# Shaping a minibinder against LptA

The target, lipopolysaccharide export protein LptA from Methylococcaceae: MSAENMTCARTRTLGTLALACLWPGLTFGLSSDAKQPIYIEADTATYDEATGQTVYVGHVRSTQGSLIVDSDKMIVYQKEGKTEKVVAWANPVRLKQTPDGGKEDIHGTGQRAEYFPETGILILYDKAVVWQGGDSTESDRIEYDSHKNFVKAGDPQSNKSRVRVKLAPKAEAGKPK

The 63-residue starting binder: MKRRFILTLESDEPNSELFNRYFQALIQVMRELLARSPDDEPPSFRFTESEARELVAEWLRRQ

The two are predicted to dock like this:
Amino acid sequence: MSAENMTCARTRTLGTLALACLWPGLTFGLSSDAKQPIYIEADTATYDEATGQTVYVGHVRSTQGSLIVDSDKMIVYQKEGKTEKVVAWANPVRLKQTPDGGKEDIHGTGQRAEYFPETGILILYDKAVVWQGGDSTESDRIEYDSHKNFVKAGDPQSNKSRVRVKLAPKAEAGKPK
Amino acid sequence: MKRRFILTLESDEPNSELFNRYFQALIQVMRELLARSPDDEPPSFRFTESEARELVAEWLRRQ
Repeated sequence: MSAENMTCARTRTLGTLALACLWPGLTFGLSSDAKQPIYIEADTATYDEATGQTVYVGHVRSTQGSLIVDSDKMIVYQKEGKTEKVVAWANPVRLKQTPDGGKEDIHGTGQRAEYFPETGILILYDKAVVWQGGDSTESDRIEYDSHKNFVKAGDPQSNKSRVRVKLAPKAEAGKPK
Repeated sequence: MKRRFILTLESDEPNSELFNRYFQALIQVMRELLARSPDDEPPSFRFTESEARELVAEWLRRQ
């Protein structure tokens, strides 16, 4: 007589799925914004024709539809006339977006942001926080994939990455203090 | 053929989406002005937004 296979199920679930699959219900309403032009203003903008690189410094504000990103420095990388990547830095970089349908604004902060216009991927790095109403997600890395309307938090390259989620009480979700 | 130059635009006043328009127009102006001198050491240009506005306006009058 032997006790059969009942003790390990909890351990596998805890170790494997907790890091990989976090969908906190935070979604960016970004589909219409992604089709809009990107406008950038700053104290200075320096363009290098040889590399196609543009560096913006000082009070940098970029807009694409309702998406606003405020930073201290931003680099736009172009190849063959197309924008490949936009990188922003500040302490912190701040983003805001107004979703469709009258929902509360989405906010985010991090020390660095990357945006890939062709794929629609936006990534916040280093003390990344995204919140909408009273709900928030905090991680060392937060990625939004506009093709899938999908948010990933945490660093898949690290098994020590932690994600912290705050969910507001159901009576008045999205109400800030 | 890659023309080499470095162009810096300084904002006069932080107020307007026109910064980006002047910057992009000024890049195009510089490309056309420098098209014939690929062998030179890469020039570097620095303009204020007010100077860029005047230069772009003058360029457009000459088209």

The site covered LptA residues I38 to A50, mostly β-strand, plus T54, Y56, T63 and Q78. It mixed tyrosines (Y39, Y47, Y56) with acidic residues (E41, D43, D48, E49).

All structures and outcomes were computed, not measured, with each binding change reflecting how a prediction rated that mutant's interface. The starting design, which had no reliable predicted pose, served as the first lead. Below, residues belong to the binder unless marked as target or LptA.

## 1. F23->I and I27->Y

F23->I with I27->Y was predicted to be unfavorable for binding LptA. The pair moved an aromatic ring one turn along helix 1. Neither the start nor the mutant docked convincingly, so no contacts could explain the drop.

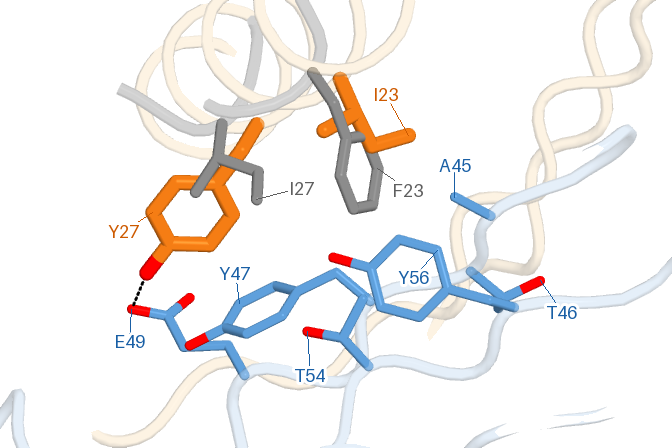
F23->I and I27->Y near target A45, T46, Y47, E49, T54 and Y56, with old side chains gray, new ones orange and target residues blue. Here and below, any dashes link polar atoms that lie close in one sampled model; the text counts only contacts that most of the models share.

## 2. E17->R and I27->F

The E17->R, I27->F mutant showed poorer predicted binding than the start. It reversed a loop charge and put a ring on helix 1, but its placement stayed uncertain, and neither change was kept.

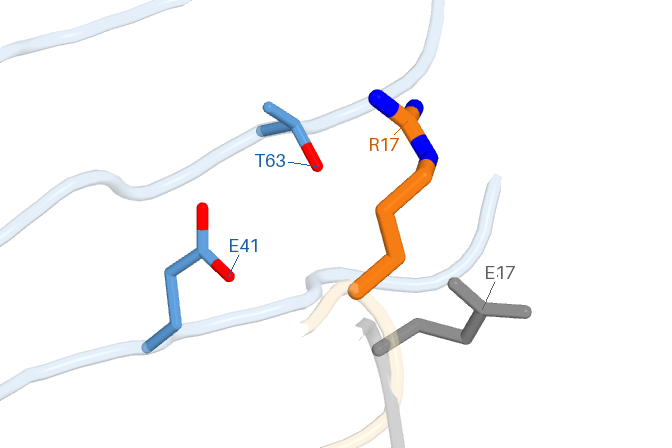
E17->R with target E41 and T63.

## 3. F5->R and R46->Q

With F5->R and R46->Q, the modelled interaction lost strength against the start. A loop aromatic became charged, and strand 2 gave up a charge. There was again no trustworthy pose to interpret, and the start remained the lead.

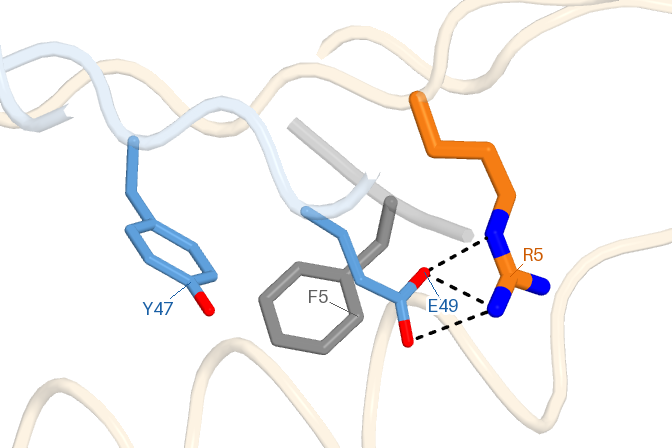
F5->R with target Y47 and E49.

## 4. I6->T and N20->H

The predicted affinity conferred by I6->T and N20->H exceeded that of the start, and a well-defined pose appeared. On strand 1, T6 rested against target D48, plausibly a better neighbor for a carboxylate than isoleucine. On helix 1, the new H20 ring lay against target Y39. Either change could have been responsible, and both went into the new lead.

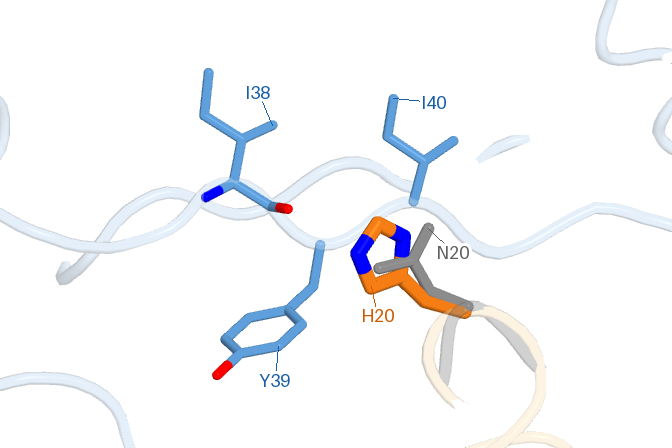
N20->H with target I38, Y39 and I40, the old binder overlaid on the new pose.

## 5. L9->S and E10->D

Versus the current lead, the L9->S, E10->D mutant was predicted to be the weaker binder. On strand 1, L9 had made a backbone hydrogen bond with target A45 while E10 leaned on target T44, but the mutant had no dependable pose. Serine and aspartate are poorer strand formers than the residues they replaced, which may have loosened the pairing.

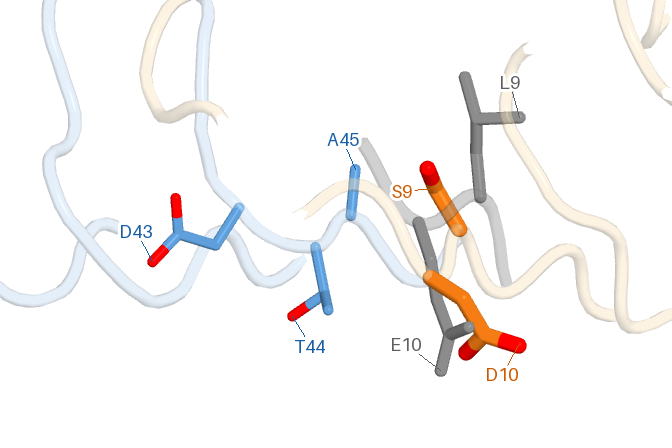
L9->S and E10->D overlaid on the earlier pose, with target D43, T44 and A45.

## 6. S11->N and N15->G

Predicted affinity following S11->N and N15->G turned out higher, and the pose shifted. On strand 1, S11 had packed against target D43 and paired with its backbone. N11 kept both contacts and added hydrogen bonds to target E41 and the backbone of target A42, likely thanks to its longer reach and amide group.

In the loop, N15 had made no lasting contact, whereas the G15 backbone hydrogen-bonded to target E41, perhaps helped by glycine's flexibility. Both changes were carried forward.

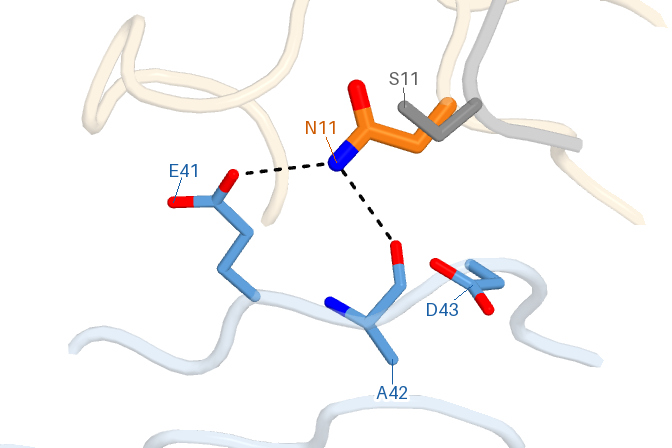
S11->N with target E41, A42 and D43.

## 7. E17->R and F23->V

E17->R with F23->V was computed to be favorable for binding LptA. Loop residue E17 had only grazed target E41, a like charge, whereas R17 lay against target Y39. On helix 1, F23 had covered target A45, T46, Y47, T54 and Y56, while V23 merely brushed target A45, T54 and Y56.

Nearby, H20 traded its contact with target Y39 for a backbone hydrogen bond with target I40, F19 reached target A42, and the S16 backbone bonded to target E41. The smaller valine may have let the helix settle differently. E17->R had also appeared in losing mutant 2, so its value may depend on context. This pair was kept.

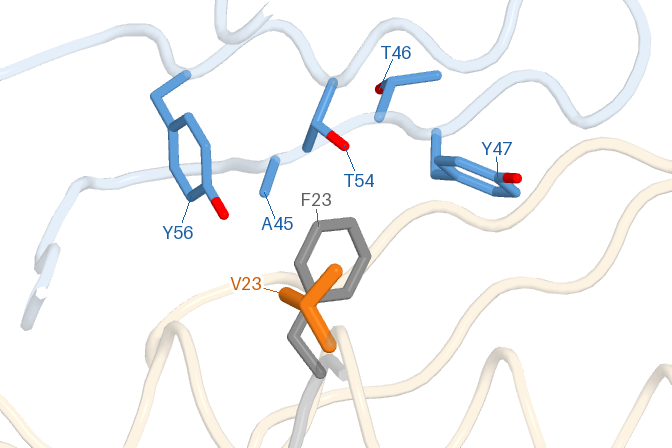
F23->V with target A45, T46, Y47, T54 and Y56.

## 8. T8->L and S16->Y

The T8->L, S16->Y mutant showed far poorer predicted binding than the current lead and could not be placed reliably. Leucine lacked the hydroxyl that probably let T8, on strand 1, hydrogen-bond to target T46. Tyrosine may also have crowded the loop where the S16 backbone had met target E41.

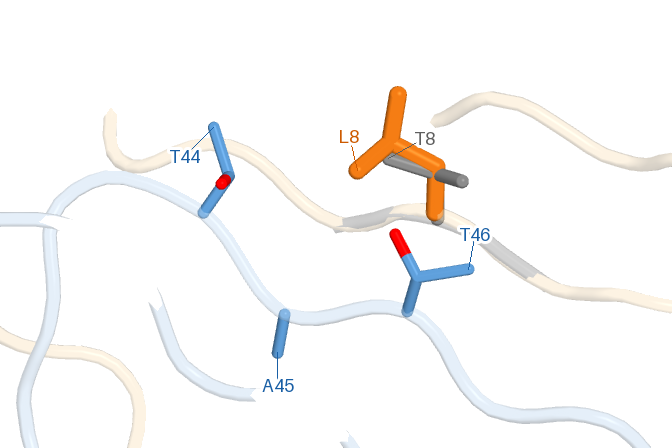
T8->L overlaid on the earlier pose, with target T44, A45 and T46.

## 9. K2->N and S16->Q

The modelled interaction of the K2->N, S16->Q mutant lost a great deal of strength against the current lead. K2 had lain against target E49, and the S16 backbone had bonded to target E41; now no clear pose remained. Losing a positive charge beside an acid could have hurt, as could enlarging loop residue 16.

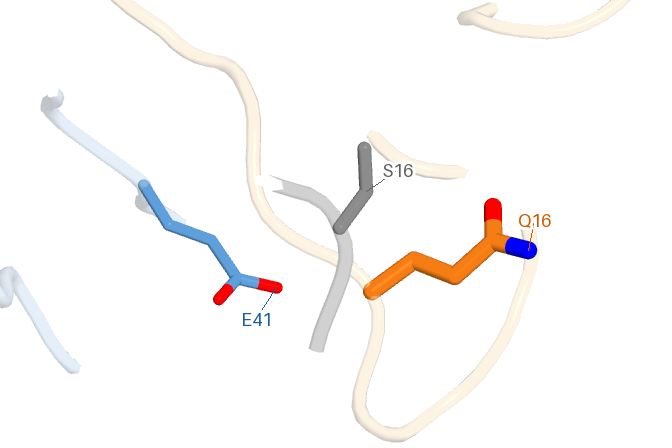
S16->Q overlaid on the earlier pose, with target E41.

## 10. L9->V and P14->L

The predicted affinity conferred by L9->V and P14->L trailed that of the current lead. V9 preserved the backbone bond with target A45, and loop residue 14 still only skimmed target E41. E10, H20 and V23 gained packing against target T44, Y56 and A45, respectively, but N11 lost its hydrogen bond to target E41. That loss may have outweighed the extra packing.

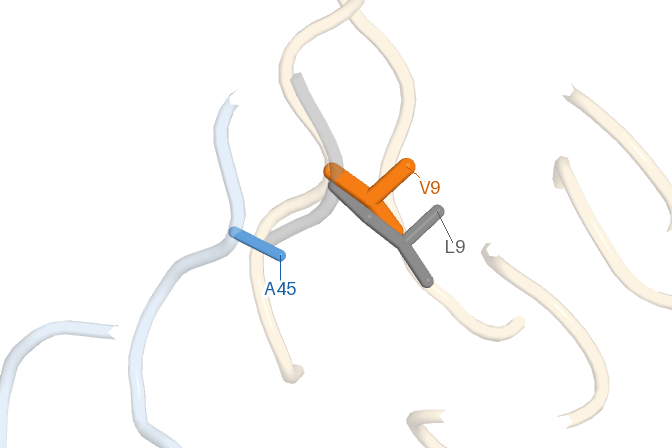
L9->V with target A45.

## 11. S16->D and V23->A

Versus the current lead, the S16->D, V23->A mutant was expected to be much the weaker binder, and it had no settled pose. Aspartate put a negative charge where the S16 backbone had bonded to target E41, inviting repulsion. Alanine may also have removed V23's light contact with target A45, T54 and Y56.

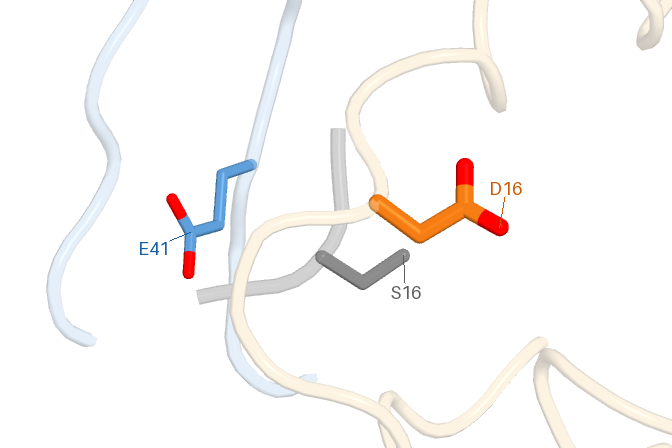
S16->D with target E41.

## 12. T6->F and L7->K

Predicted affinity following T6->F and L7->K turned out far lower, with no credible docking. On strand 1, T6 had sat against target D48, and L7 had paired with the backbone of target Y47. A bulky ring beside the acid, or a charge replacing leucine, may have disrupted that pairing. The lead stayed as it was.

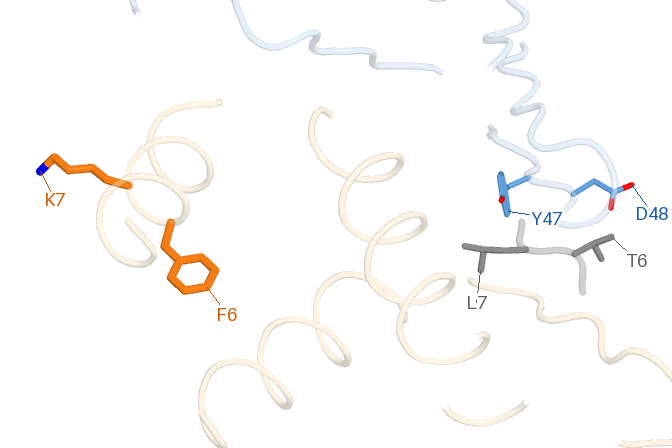
T6->F and L7->K overlaid on the earlier pose, with target Y47 and D48.

## 13. D40->P and E49->L

D40->P with E49->L was predicted to be favorable for binding LptA. Neither loop position 40 nor helix 2 position 49 made steady target contact before or after, although R31 gained packing against target E49. The effect was presumably indirect, perhaps through a stiffer loop or less negative charge facing an acidic site. Both changes joined the lead.

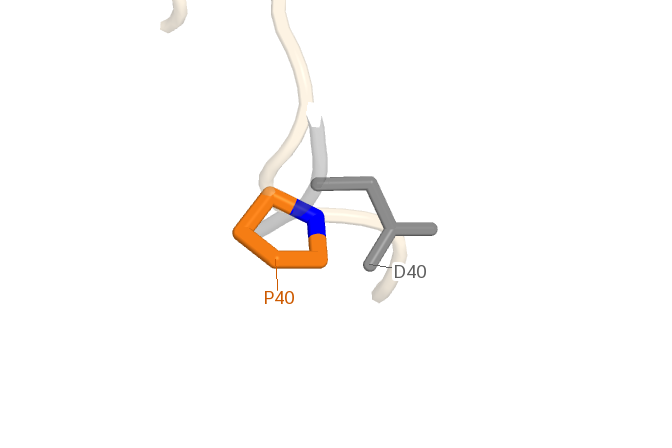
D40->P, with no target residue near enough to draw.

## 14. L7->V and I27->Y

The L7->V, I27->Y mutant showed poorer predicted binding than the current lead. V7 retained the backbone bond with target Y47, and Y27 extended isoleucine's packing from target Y47 to target E49 as well. However, K2 lost its packing against target E49, and F5 against target Y47, suggesting that the tyrosine displaced its neighbors.

H20 also exchanged its hydrogen bond to target Y56 for one to the backbone of target I38, and picked up packing against target Y39 and Y56.

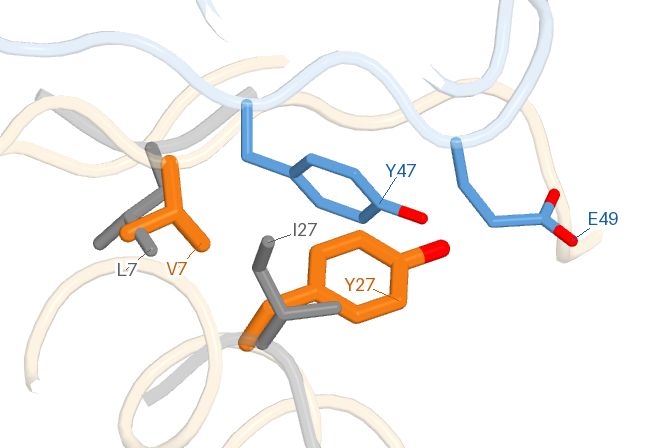
L7->V and I27->Y with target Y47 and E49, the old binder overlaid on the new pose.

## 15. L9->R and R31->H

With L9->R and R31->H, the modelled interaction weakened sharply against the current lead, and the pose moved. L9 had paired with target A45, but R9 paired with target D43 and formed a salt bridge to it. R3 replaced F5 as the backbone partner of target E49, and K2 replaced R4 against target A50, suggesting that the strand had slipped by two residues.

On helix 1, R31 had provided packing and a salt bridge with target E49, plus a hydrogen bond to target Y47. The shorter, mostly neutral H31 managed only a hydrogen bond to target E49.

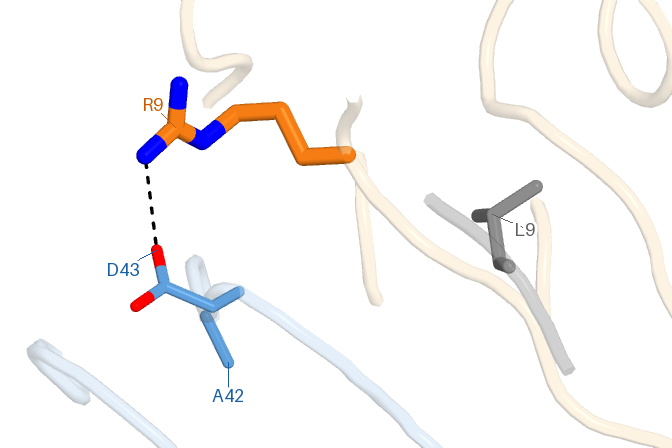
L9->R with target A42 and D43, the old binder overlaid on the new pose.

## 16. L18->D and E54->R

The predicted affinity conferred by L18->D and E54->R exceeded that of the current lead. Neither position, on helices 1 and 2 respectively, touched LptA consistently before or after, so contacts did not explain the gain. Aspartate may have stabilized the start of helix 1. Both changes were kept.

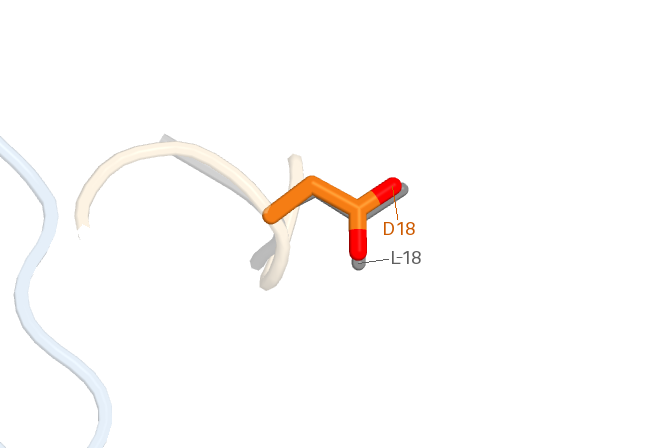
L18->D, with no target residue close enough to show.

## 17. F19->D and V23->M

Versus the current lead, the F19->D, V23->M mutant was predicted to be a far weaker binder. On helix 1, F19 had spanned target E41, A42, T44, A45 and Y56, whereas D19 scarcely reached target I40, E41 and A42. Replacing a broad ring with a small acid near target E41 was probably costly.

In the shifted pose, M23 packed against target A45 and Y47, where valine had made only light contact with the site, and T8 packed against target T46. However, N11 lost its hydrogen bond to target E41, and H20 its backbone bond with target I40.

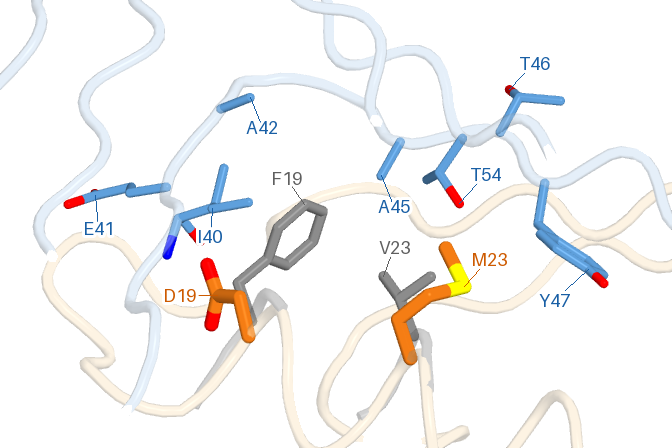
F19->D and V23->M with target I40, E41, A42, A45, T46, Y47 and T54, the old binder overlaid on the new pose.

## What LptA wants from a binder

Mutant 16 was the best overall, with far better predicted binding than the start. It carried I6->T, S11->N, N15->G, E17->R, L18->D, N20->H, F23->V, D40->P, E49->L and E54->R.

Its sequence: MKRRFTLTLENDEPGSRDFHRYVQALIQVMRELLARSPDPEPPSFRFTLSEARRLVAEWLRRQ

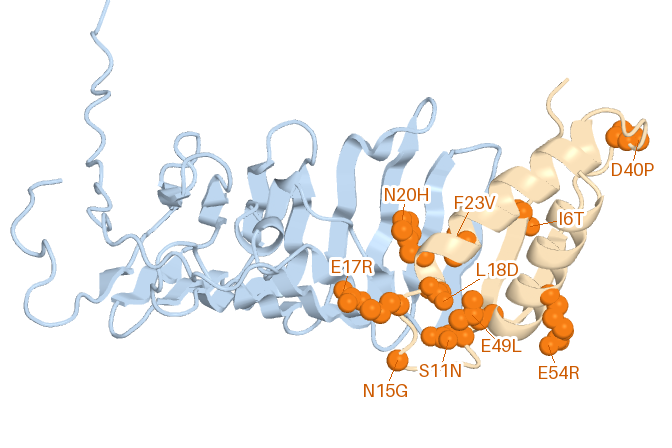
The final complex, with LptA pale blue, the binder pale orange and side chains that differ from the start as orange spheres.

Because changes came in pairs, single-position preferences remained inferences. The predictions favored strand pairing, with the backbones of F5, L7, L9 and N11 bonded to target E49, Y47, A45 and D43, respectively. Leucine suited positions 7 and 9, threonines at 6 and 8 suited target D48 and T46, and an amide at 11 reached target E41.

In the loop, the predictions favored small residues at 15 and 16 near target E41, and arginine at 17 against target Y39. Helix 1 did best with an aromatic at 19, histidine at 20 bonding to target I40 and Y56, and a compact valine at 23. Further along, Q24 hydrogen-bonded to target Q78, I27 packed against target Y47, and R31 formed a salt bridge with target E49. Away from the interface, mutants that reduced net negative charge fared well.

The predictions disfavored mutants with charges at 7, 9 or 19, larger or acidic residues at 16, or aromatics at 27. Extra packing did not pay when it came with a slipped strand or the loss of N11's hydrogen bond to target E41.